Engineer: The target is a 1-phosphofructokinase from Bacilli, possibly a single domain of it: MIYTLTLNPSVDYIIEADEIQLGSLNRSSKETKLPGGKGINVSRVLRSLGVESKATGFIGGFTGKYVEEFLNQEGVQTRFVNVEGDTRINVKLKAGTETEINAAALKSQNWQ
The starting binder, a nanobody numbered sequentially along its chain: QVQLQESGGGLVQAGGSLRLSCAASGSTSSIDAMGWYRQAPGKQRELVAVILDDLTDYADSVKGRFTISRDNAKNTVYLQMDSLRPEDTAVYYCNAIRLGYRVRHYWGQGTQVTVSS

Here is the predicted structure of the unmutated complex.
């Protein structure tokens, strides 16, 4: 049994738009929410190859629940530890060029 | 939407070396992992090597002889094949993996590697 570890998972919120005008109302053409994290990505790749694994790490709040449910629906087994706070959201804006806005990871004191 | 172009295959004597290259084009910003597979005549396609970020893995039959690497700036993956053996003779396929809502695999056309004894 292979275990993967993601200490700071995320919800990656991907927004597509033709272009962005700062200071104005902008409209997206597409939004996508994906689980993020290196260990999570490994587990998803392994699942696509027919190899079992368990994704582990620390999640919290409604965003953490989204990550775990997404993985379970894809057939990836999970063993996350629930902690205080919300799993971070990272924004990736695709509007001609790609811009990333990464939220802070959960502080280690939330694990205590 | 991802196109893969392999190069570097050919004929080589046993004990020799080859370096395969695979350049990705199209919607390459969303490629999460790349790898190499091979298929010998009459056999099923098998995994040779895979790379995700700095993590690599190899089939047992090639471990210690083959090295996968990736140049993210060029969206190119390489397979350095050393100490080649006749049983390494196969068509080698480049693979790219995208982790969207569904996991998707993209394949190159293949490049022939022939190892003579």
């Amino acid at each position: 049994m292979i275990y993967t570890l993601t200490l700071n998972p995320s919800v990656d919120y991907i927004i597509e738009a033709d272009e962005i005008q700062l200071g104005s109302l902008n409209r997206s053409s597409k939004e996508t929410k994906l689980p993020g994290g290196k260990g999570i990505n490994v587990s998803r790749v392994l699942r696509s190859l027919g190899v079992e694994s368990k994704a582990t790490g620390f999640i919290g709040g409604f965003t953490g629940k989204y990550v775990e449910e997404f993985l379970n629906q894809e057939g990836v087994q999970t063993r996350f530890v629930n902690v205080e706070g919300d799993t971070r959201i990272n924004v990736k804006l695709k509007a001609g060029t790609e811009t990333e806005i990464n939220a802070a990871a959960l502080k280690s004191q939330n694990w205590q | 939407q991802v196109q893969l172009q392999e190069s570097g295959g050919g004929l080589v004597q046993a004990g020799g070396s080859l370096r395969l290259s695979c350049a990705a084009s199209g919607s390459t910003s969303s490629i999460d992992a790349m790898g190499w597979y091979r298929q010998a005549p009459g056999k099923q396609r098998e995994l040779v090597a895979v790379i995700l970020d700095d993590l690599t893995d190899y089939a047992d039959s090639v471990k210690g002889r083959f090295t996968i690497s990736r140049d993210n700036a060029k969206n190119t993956v390489y397979l350095q094949m050393d100490s080649l053996r006749p049983e390494d003779t196969a068509v080698y396929y480049c693979n790219a993996i995208r982790l969207g809502y569904r996991v998707r695999h993209y394949w190159g056309q293949g490049t022939q590697v022939t190892v003579s004894s």
Where on the target does it sit?

Analyst: Mostly on a helix, where N41, V42, R44, V45 and S48 line up, with L34 and F70 beside it and K38 near the edge. The binder reaches them through CDR2 (L52, D53, D54) and CDR3 (I97, L99, G100, Y101, V103, H105). The structures and the effects on binding all come from computer prediction, not from a laboratory test, so real binding is unknown.

Engineer: The first step is G100M, in CDR3. G100 offers a backbone hydrogen bond to the target's R44. Does G100M disrupt the binder's association with the target?

Analyst: No, predicted association is about unaffected, and the parent sequence stays as it was. M100 keeps the backbone bond to R44, which probably explains the small effect, since a backbone contact needn't depend on the side chain. A33 and L52 also gain contact with V45, without a clear benefit.

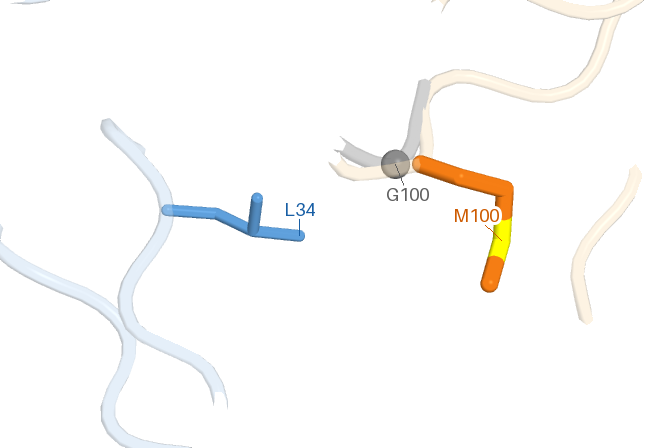
G100M, with the old side chain in gray, the new one in orange and the target's L34 in blue. Only one of the repeated predictions is pictured each time, with dashes for its possible hydrogen bonds; the text goes by what most predictions agree on, which may be fewer bonds.

Engineer: Next is L52M in CDR2. L52 rests against the target's N41 and V42, while its neighbours D53 and D54 hold K38, D54 through a salt bridge. Can I order L52M without worrying about losing binding?

Analyst: Yes, binding is predicted to improve, so L52M joins the parent sequence. M52 touches V42 and V45, and A33, Y37 and L47 pick up contacts with V45 or L49. The K38 contacts disappear, salt bridge included. A long, nonpolar side chain probably suits this greasy stretch of helix, and the added contacts seem to outweigh the lost charge pair.

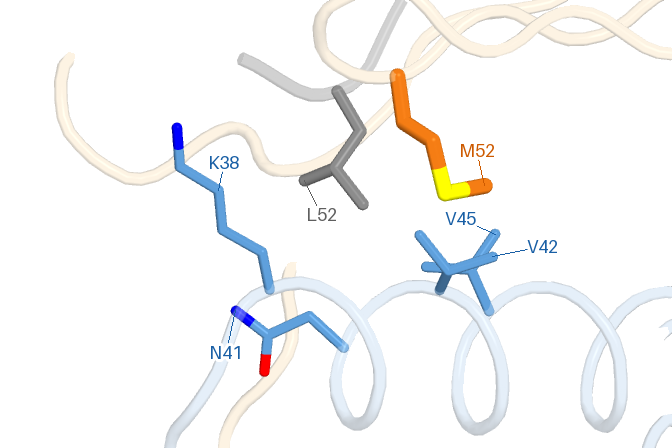
L52M beside the target's K38, N41, V42 and V45.

Engineer: On that parent, the swap is D53A, also in CDR2. D53 now only grazes K38. Is complex formation with the target favoured or disfavoured by D53A?

Analyst: Neither; predicted formation is about unchanged, and the parent stays. A53 has no steady partner on the target, while D54 moves back into contact with K38. D53's light touch was probably worth little.

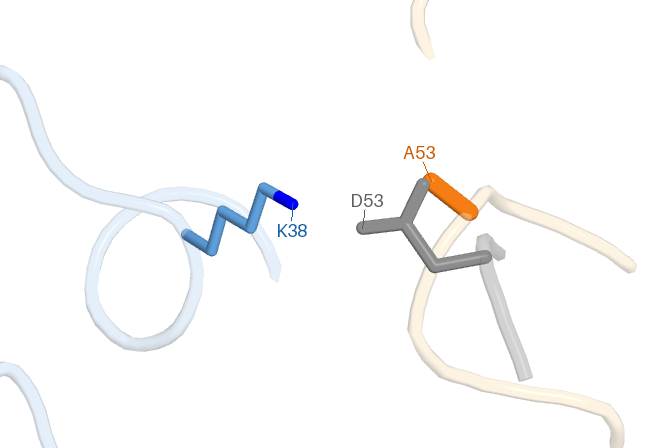
D53A beside the target's K38.

Engineer: Back to position 52, with M52E. M52 lies against V42 and V45. Is binding to the target diminished in the M52E variant?

Analyst: Yes, it is predicted to be diminished, so M52 is kept. E52 still reaches V42 and V45, but L47 loses L49. The likely problem is a negative charge set against nonpolar valines.

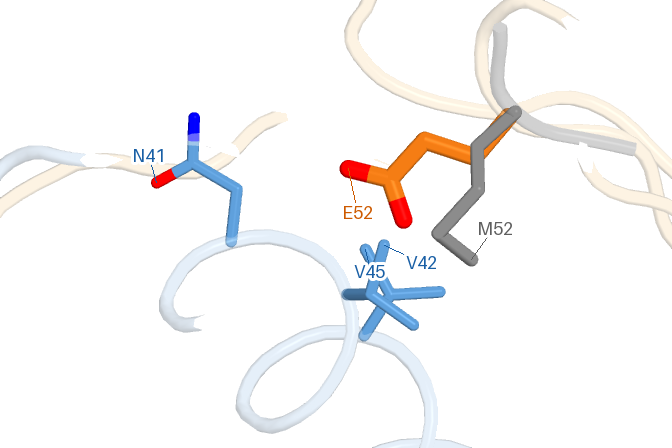
M52E beside the target's N41, V42 and V45.

Engineer: Now H105Q, late in CDR3. H105 hydrogen-bonds to the target's S48 and also sits snugly against it. Tag the H105Q variant with one of: better, worse, tie.

Analyst: Worse, by prediction, and H105 remains. Q105's side chain bonds to the backbone of S48, but the close side-chain packing is gone. A hydrogen bond alone apparently doesn't replace what the histidine ring provides.

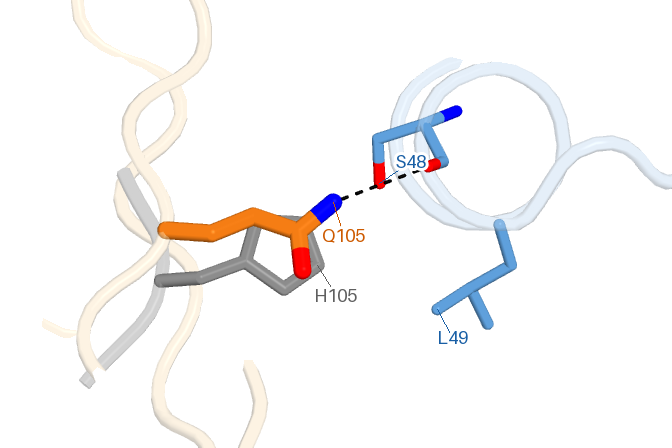
H105Q beside the target's S48 and L49.

Engineer: The next swap is I97R in CDR3. I97 nestles against V45 and L49. Tell me whether I97R affects how the binder binds the target.

Analyst: It seems to: predicted binding weakens by a large margin, and I97 stays. The model can't place R97 reliably, so its contacts are uncertain. A long, charged side chain is probably a poor match for two nonpolar residues.

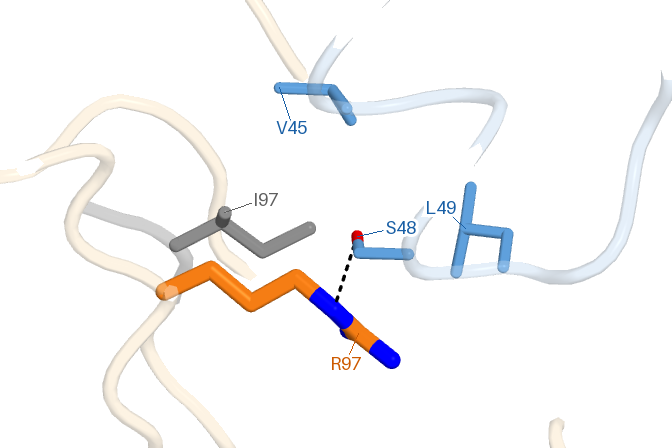
I97R beside the target's V45, S48 and L49.

Engineer: L99M is next, also in CDR3. L99 touches N41, R44 and V45. Does L99M disrupt the binder's association with the target?

Analyst: Yes, association is predicted to be strongly disrupted, and the parent keeps L99. M99 still meets N41 and V45 but loses R44, and I97 comes away from L49. Both side chains are nonpolar, so the difference probably lies in shape: leucine is branched, methionine is not.

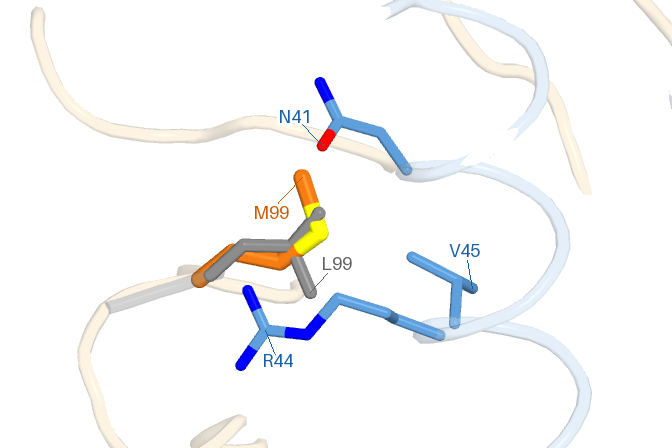
L99M beside the target's N41, R44 and V45.

Engineer: At position 97 again, the swap is I97T. I97 contacts V45 and L49. Can I order I97T without worrying about losing binding?

Analyst: No, predicted binding drops, and isoleucine stays. T97 makes only light contact with V45, S48 and L49. Threonine is smaller and more polar, so it probably fills this nonpolar spot less well.

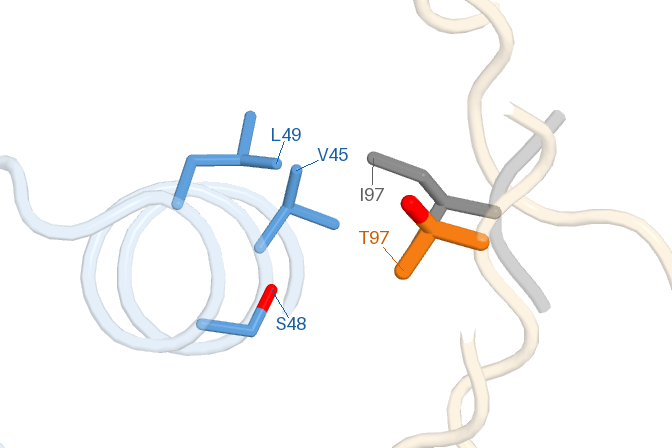
I97T beside the target's V45, S48 and L49.

Engineer: D57L is at the end of CDR2, where D57 lightly brushes the target's I2. Is complex formation with the target favoured or disfavoured by D57L?

Analyst: Favoured, by prediction, so the parent sequence now carries L52M/D57L. L57 only brushes L46, so the contacts don't fully explain the gain. One possible reason is that a nonpolar side chain suits nonpolar surroundings better than a charged one.

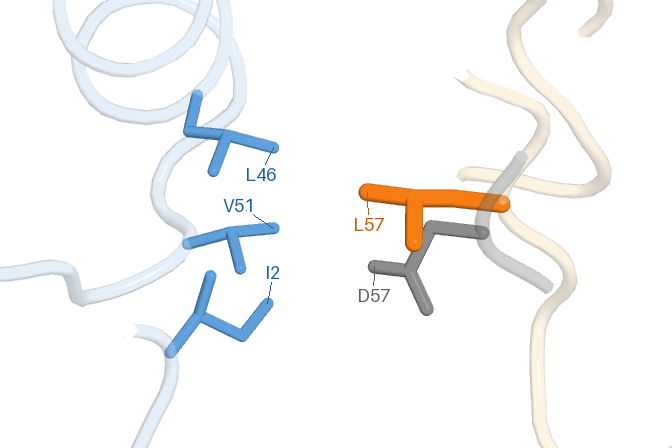
D57L beside the target's I2, L46 and V51.

Engineer: With both swaps in place, the step is N95W, at the start of CDR3. N95 has a slight contact with L49. Is binding to the target diminished in the N95W variant?

Analyst: Yes, it is predicted to be diminished, and N95 stays. W95 makes a fuller contact with L49, so the contacts alone don't explain the loss. Tryptophan is much larger than asparagine, and crowding is a possible cause.

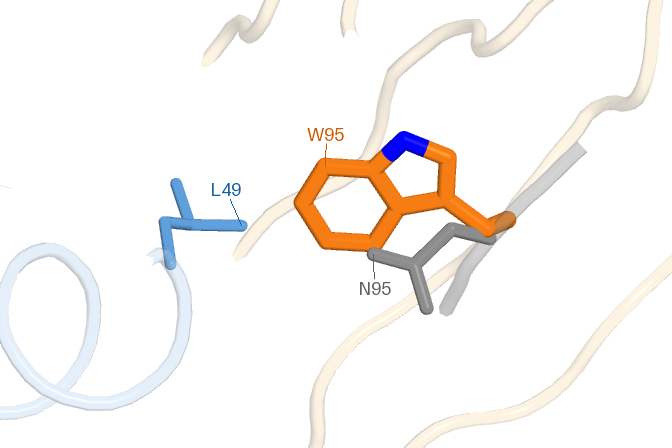
N95W beside the target's L49.

Engineer: V103G is further along CDR3. V103 sits against S48. Tag the V103G variant with one of: better, worse, tie.

Analyst: Worse, by a large predicted margin, so the valine is kept. G103 has no steady contact with the target, and I97 loses V45. Glycine has no side chain to fill the space, which probably accounts for much of the loss.

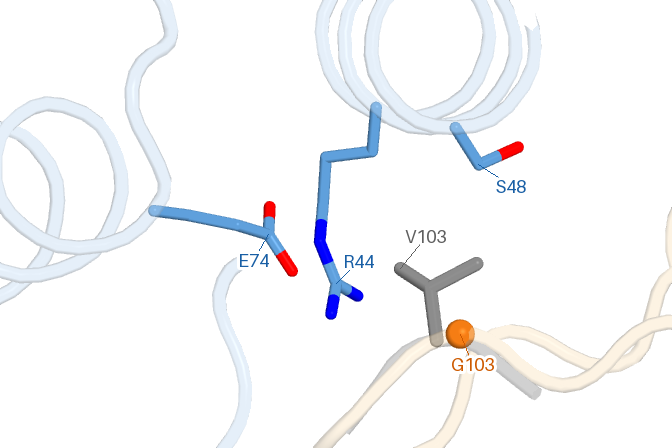
V103G beside the target's R44, S48 and E74.

Engineer: I97T comes up again, this time on the L52M/D57L parent. I97 still touches V45 and L49. Tell me whether I97T affects how the binder binds the target.

Analyst: It seems to: predicted binding weakens here too, and the parent is unchanged. T97 only skims V45 and S48. The result agrees with the earlier one, again suggesting that threonine is too small and polar here.

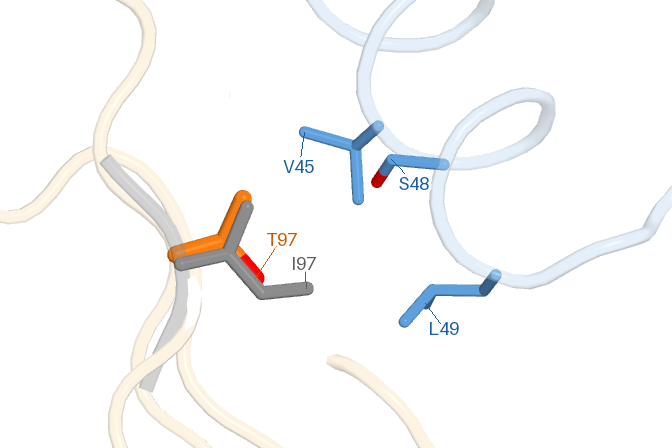
I97T on the newer parent, beside the target's V45, S48 and L49.

Engineer: Position 99 also returns, with L99F. L99 contacts N41, R44 and V45. Does L99F disrupt the binder's association with the target?

Analyst: Yes, strongly, according to the prediction, and L99 stays. F99 keeps N41 and V45 but not R44, and A33 loses V45. Y101 gains a backbone hydrogen bond to R44 and V103 touches R44, yet neither makes up for the loss. The flat aromatic ring is probably too bulky for leucine's place.

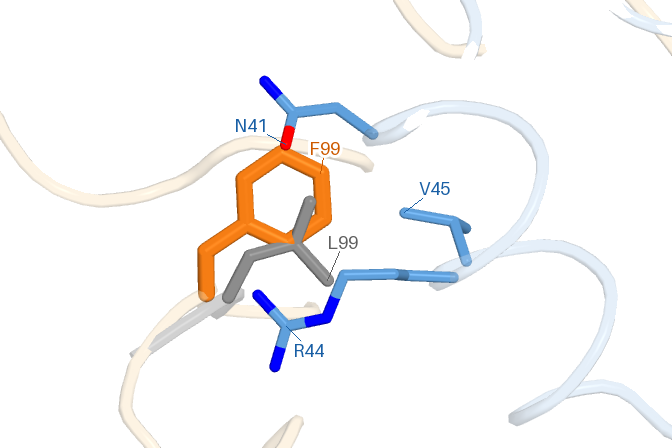
L99F beside the target's N41, R44 and V45.

Engineer: The next swap is Y101D in CDR3. Y101 lies against F70. Can I order Y101D without worrying about losing binding?

Analyst: Yes, binding is predicted to hold about steady, though with no gain, so the parent stays. D101 makes only faint contacts with L34, R44, F70 and E74, while V103 picks up R44. The tyrosine's contact with F70 probably contributes little.

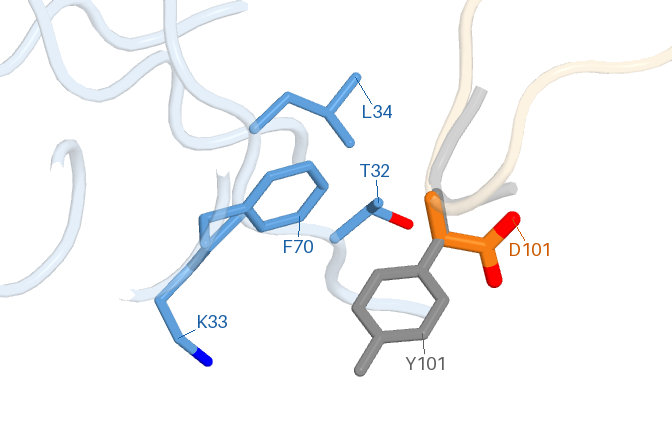
Y101D beside the target's T32, K33, L34 and F70.

Engineer: And Y101S, at the same place, where Y101 meets F70? Is complex formation with the target favoured or disfavoured by it?

Analyst: Neither; predicted formation is again about the same, and Y101 is retained. S101 is within light reach of T32, L34, R44, F70 and E74. With a small polar residue tolerated as well as a charged one, the aromatic ring seems dispensable.

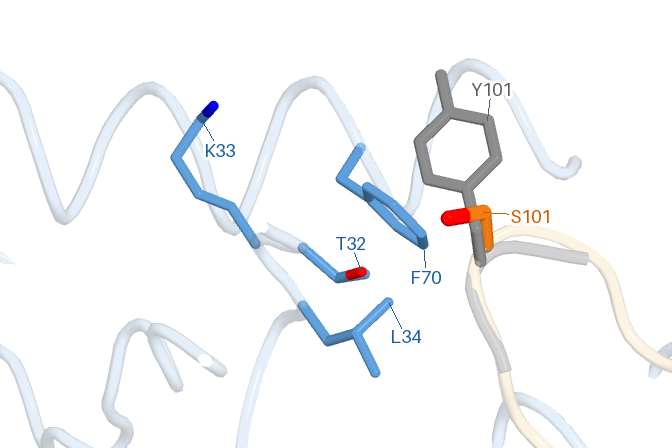
Y101S beside the target's T32, K33, L34 and F70.

Engineer: A33V moves to CDR1. A33 touches V45. Is binding to the target diminished in the A33V variant?

Analyst: Yes, it is predicted to be diminished, and alanine stays. V33 keeps V45 and V103 gains R44, but Y37 and V50 lose L49, and M52 loses V45. The larger side chain may be crowding its neighbours out of position.

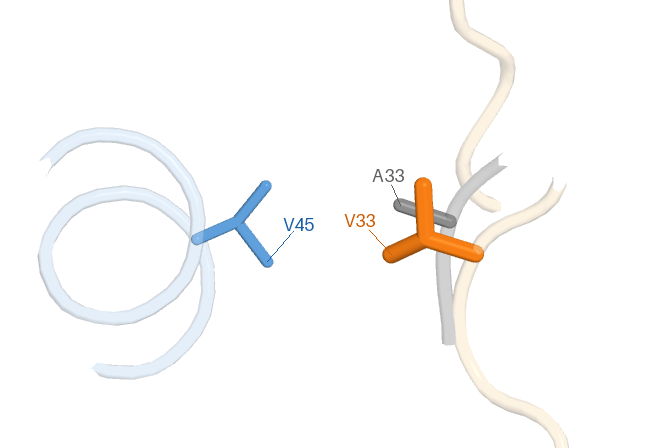
A33V beside the target's V45.

Engineer: H105N revisits position 105, where H105 bonds to S48 and packs closely with it. Tag the H105N variant with one of: better, worse, tie.

Analyst: Worse, by prediction, and the parent sequence stands. N105 keeps only a faint contact with S48. Asparagine is smaller than histidine and has no ring, so it probably can't fill the same space.

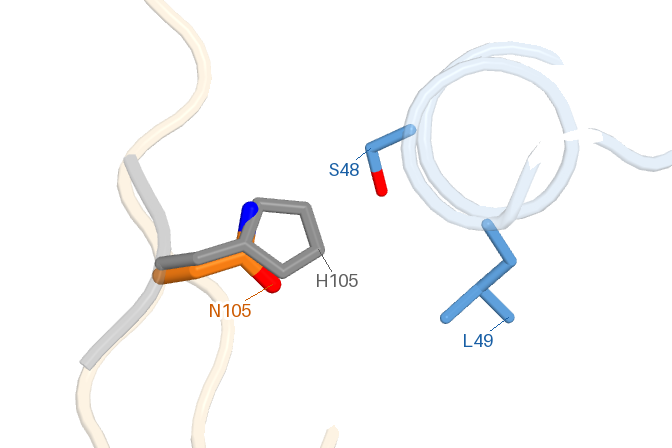
H105N beside the target's S48 and L49.

Engineer: Which design comes out best overall?

Analyst: The one carrying L52M/D57L, predicted to bind far better than the starting binder: QVQLQESGGGLVQAGGSLRLSCAASGSTSSIDAMGWYRQAPGKQRELVAVIMDDLTLYADSVKGRFTISRDNAKNTVYLQMDSLRPEDTAVYYCNAIRLGYRVRHYWGQGTQVTVSS

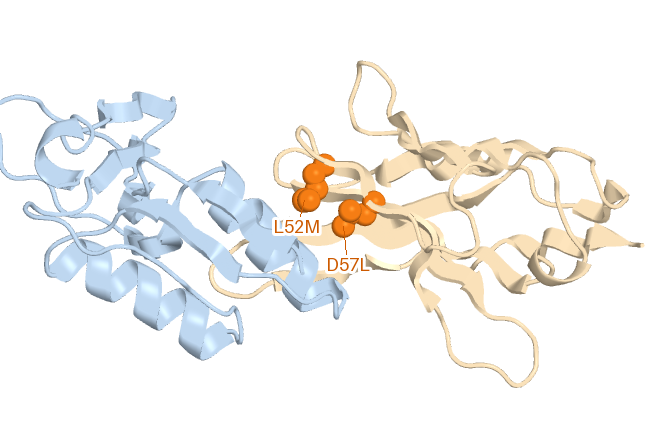
The whole final complex, with the target in pale blue, the binder in pale orange and the side chains that differ from the start as orange spheres.

Engineer: So what does this target want from a binder?

Analyst: The predictions favor a nonpolar, closely fitted surface against the helix from N41 to L49. CDR3 carries most of it. Position 97 wants isoleucine against V45 and L49; threonine and arginine both fare worse. Position 99 wants leucine against N41, R44 and V45, since even methionine and phenylalanine cost a great deal. Position 103 needs a side chain, and valine serves where glycine fails. Position 105 favors histidine at S48 over glutamine or asparagine.

In CDR2, position 52 favors methionine over leucine, and glutamate is a poor choice. Leucine is preferred to aspartate at 57, though the reason is less clear. A33 is best left small, and tryptophan is best avoided at 95.

Other positions look more forgiving. Y101 accepts aspartate or serine, D53 accepts alanine, and G100 accepted methionine in the starting design. The main things to avoid are charge facing V42, V45 and L49, and extra bulk where the fit is already close. More contact isn't enough by itself, as N95W shows.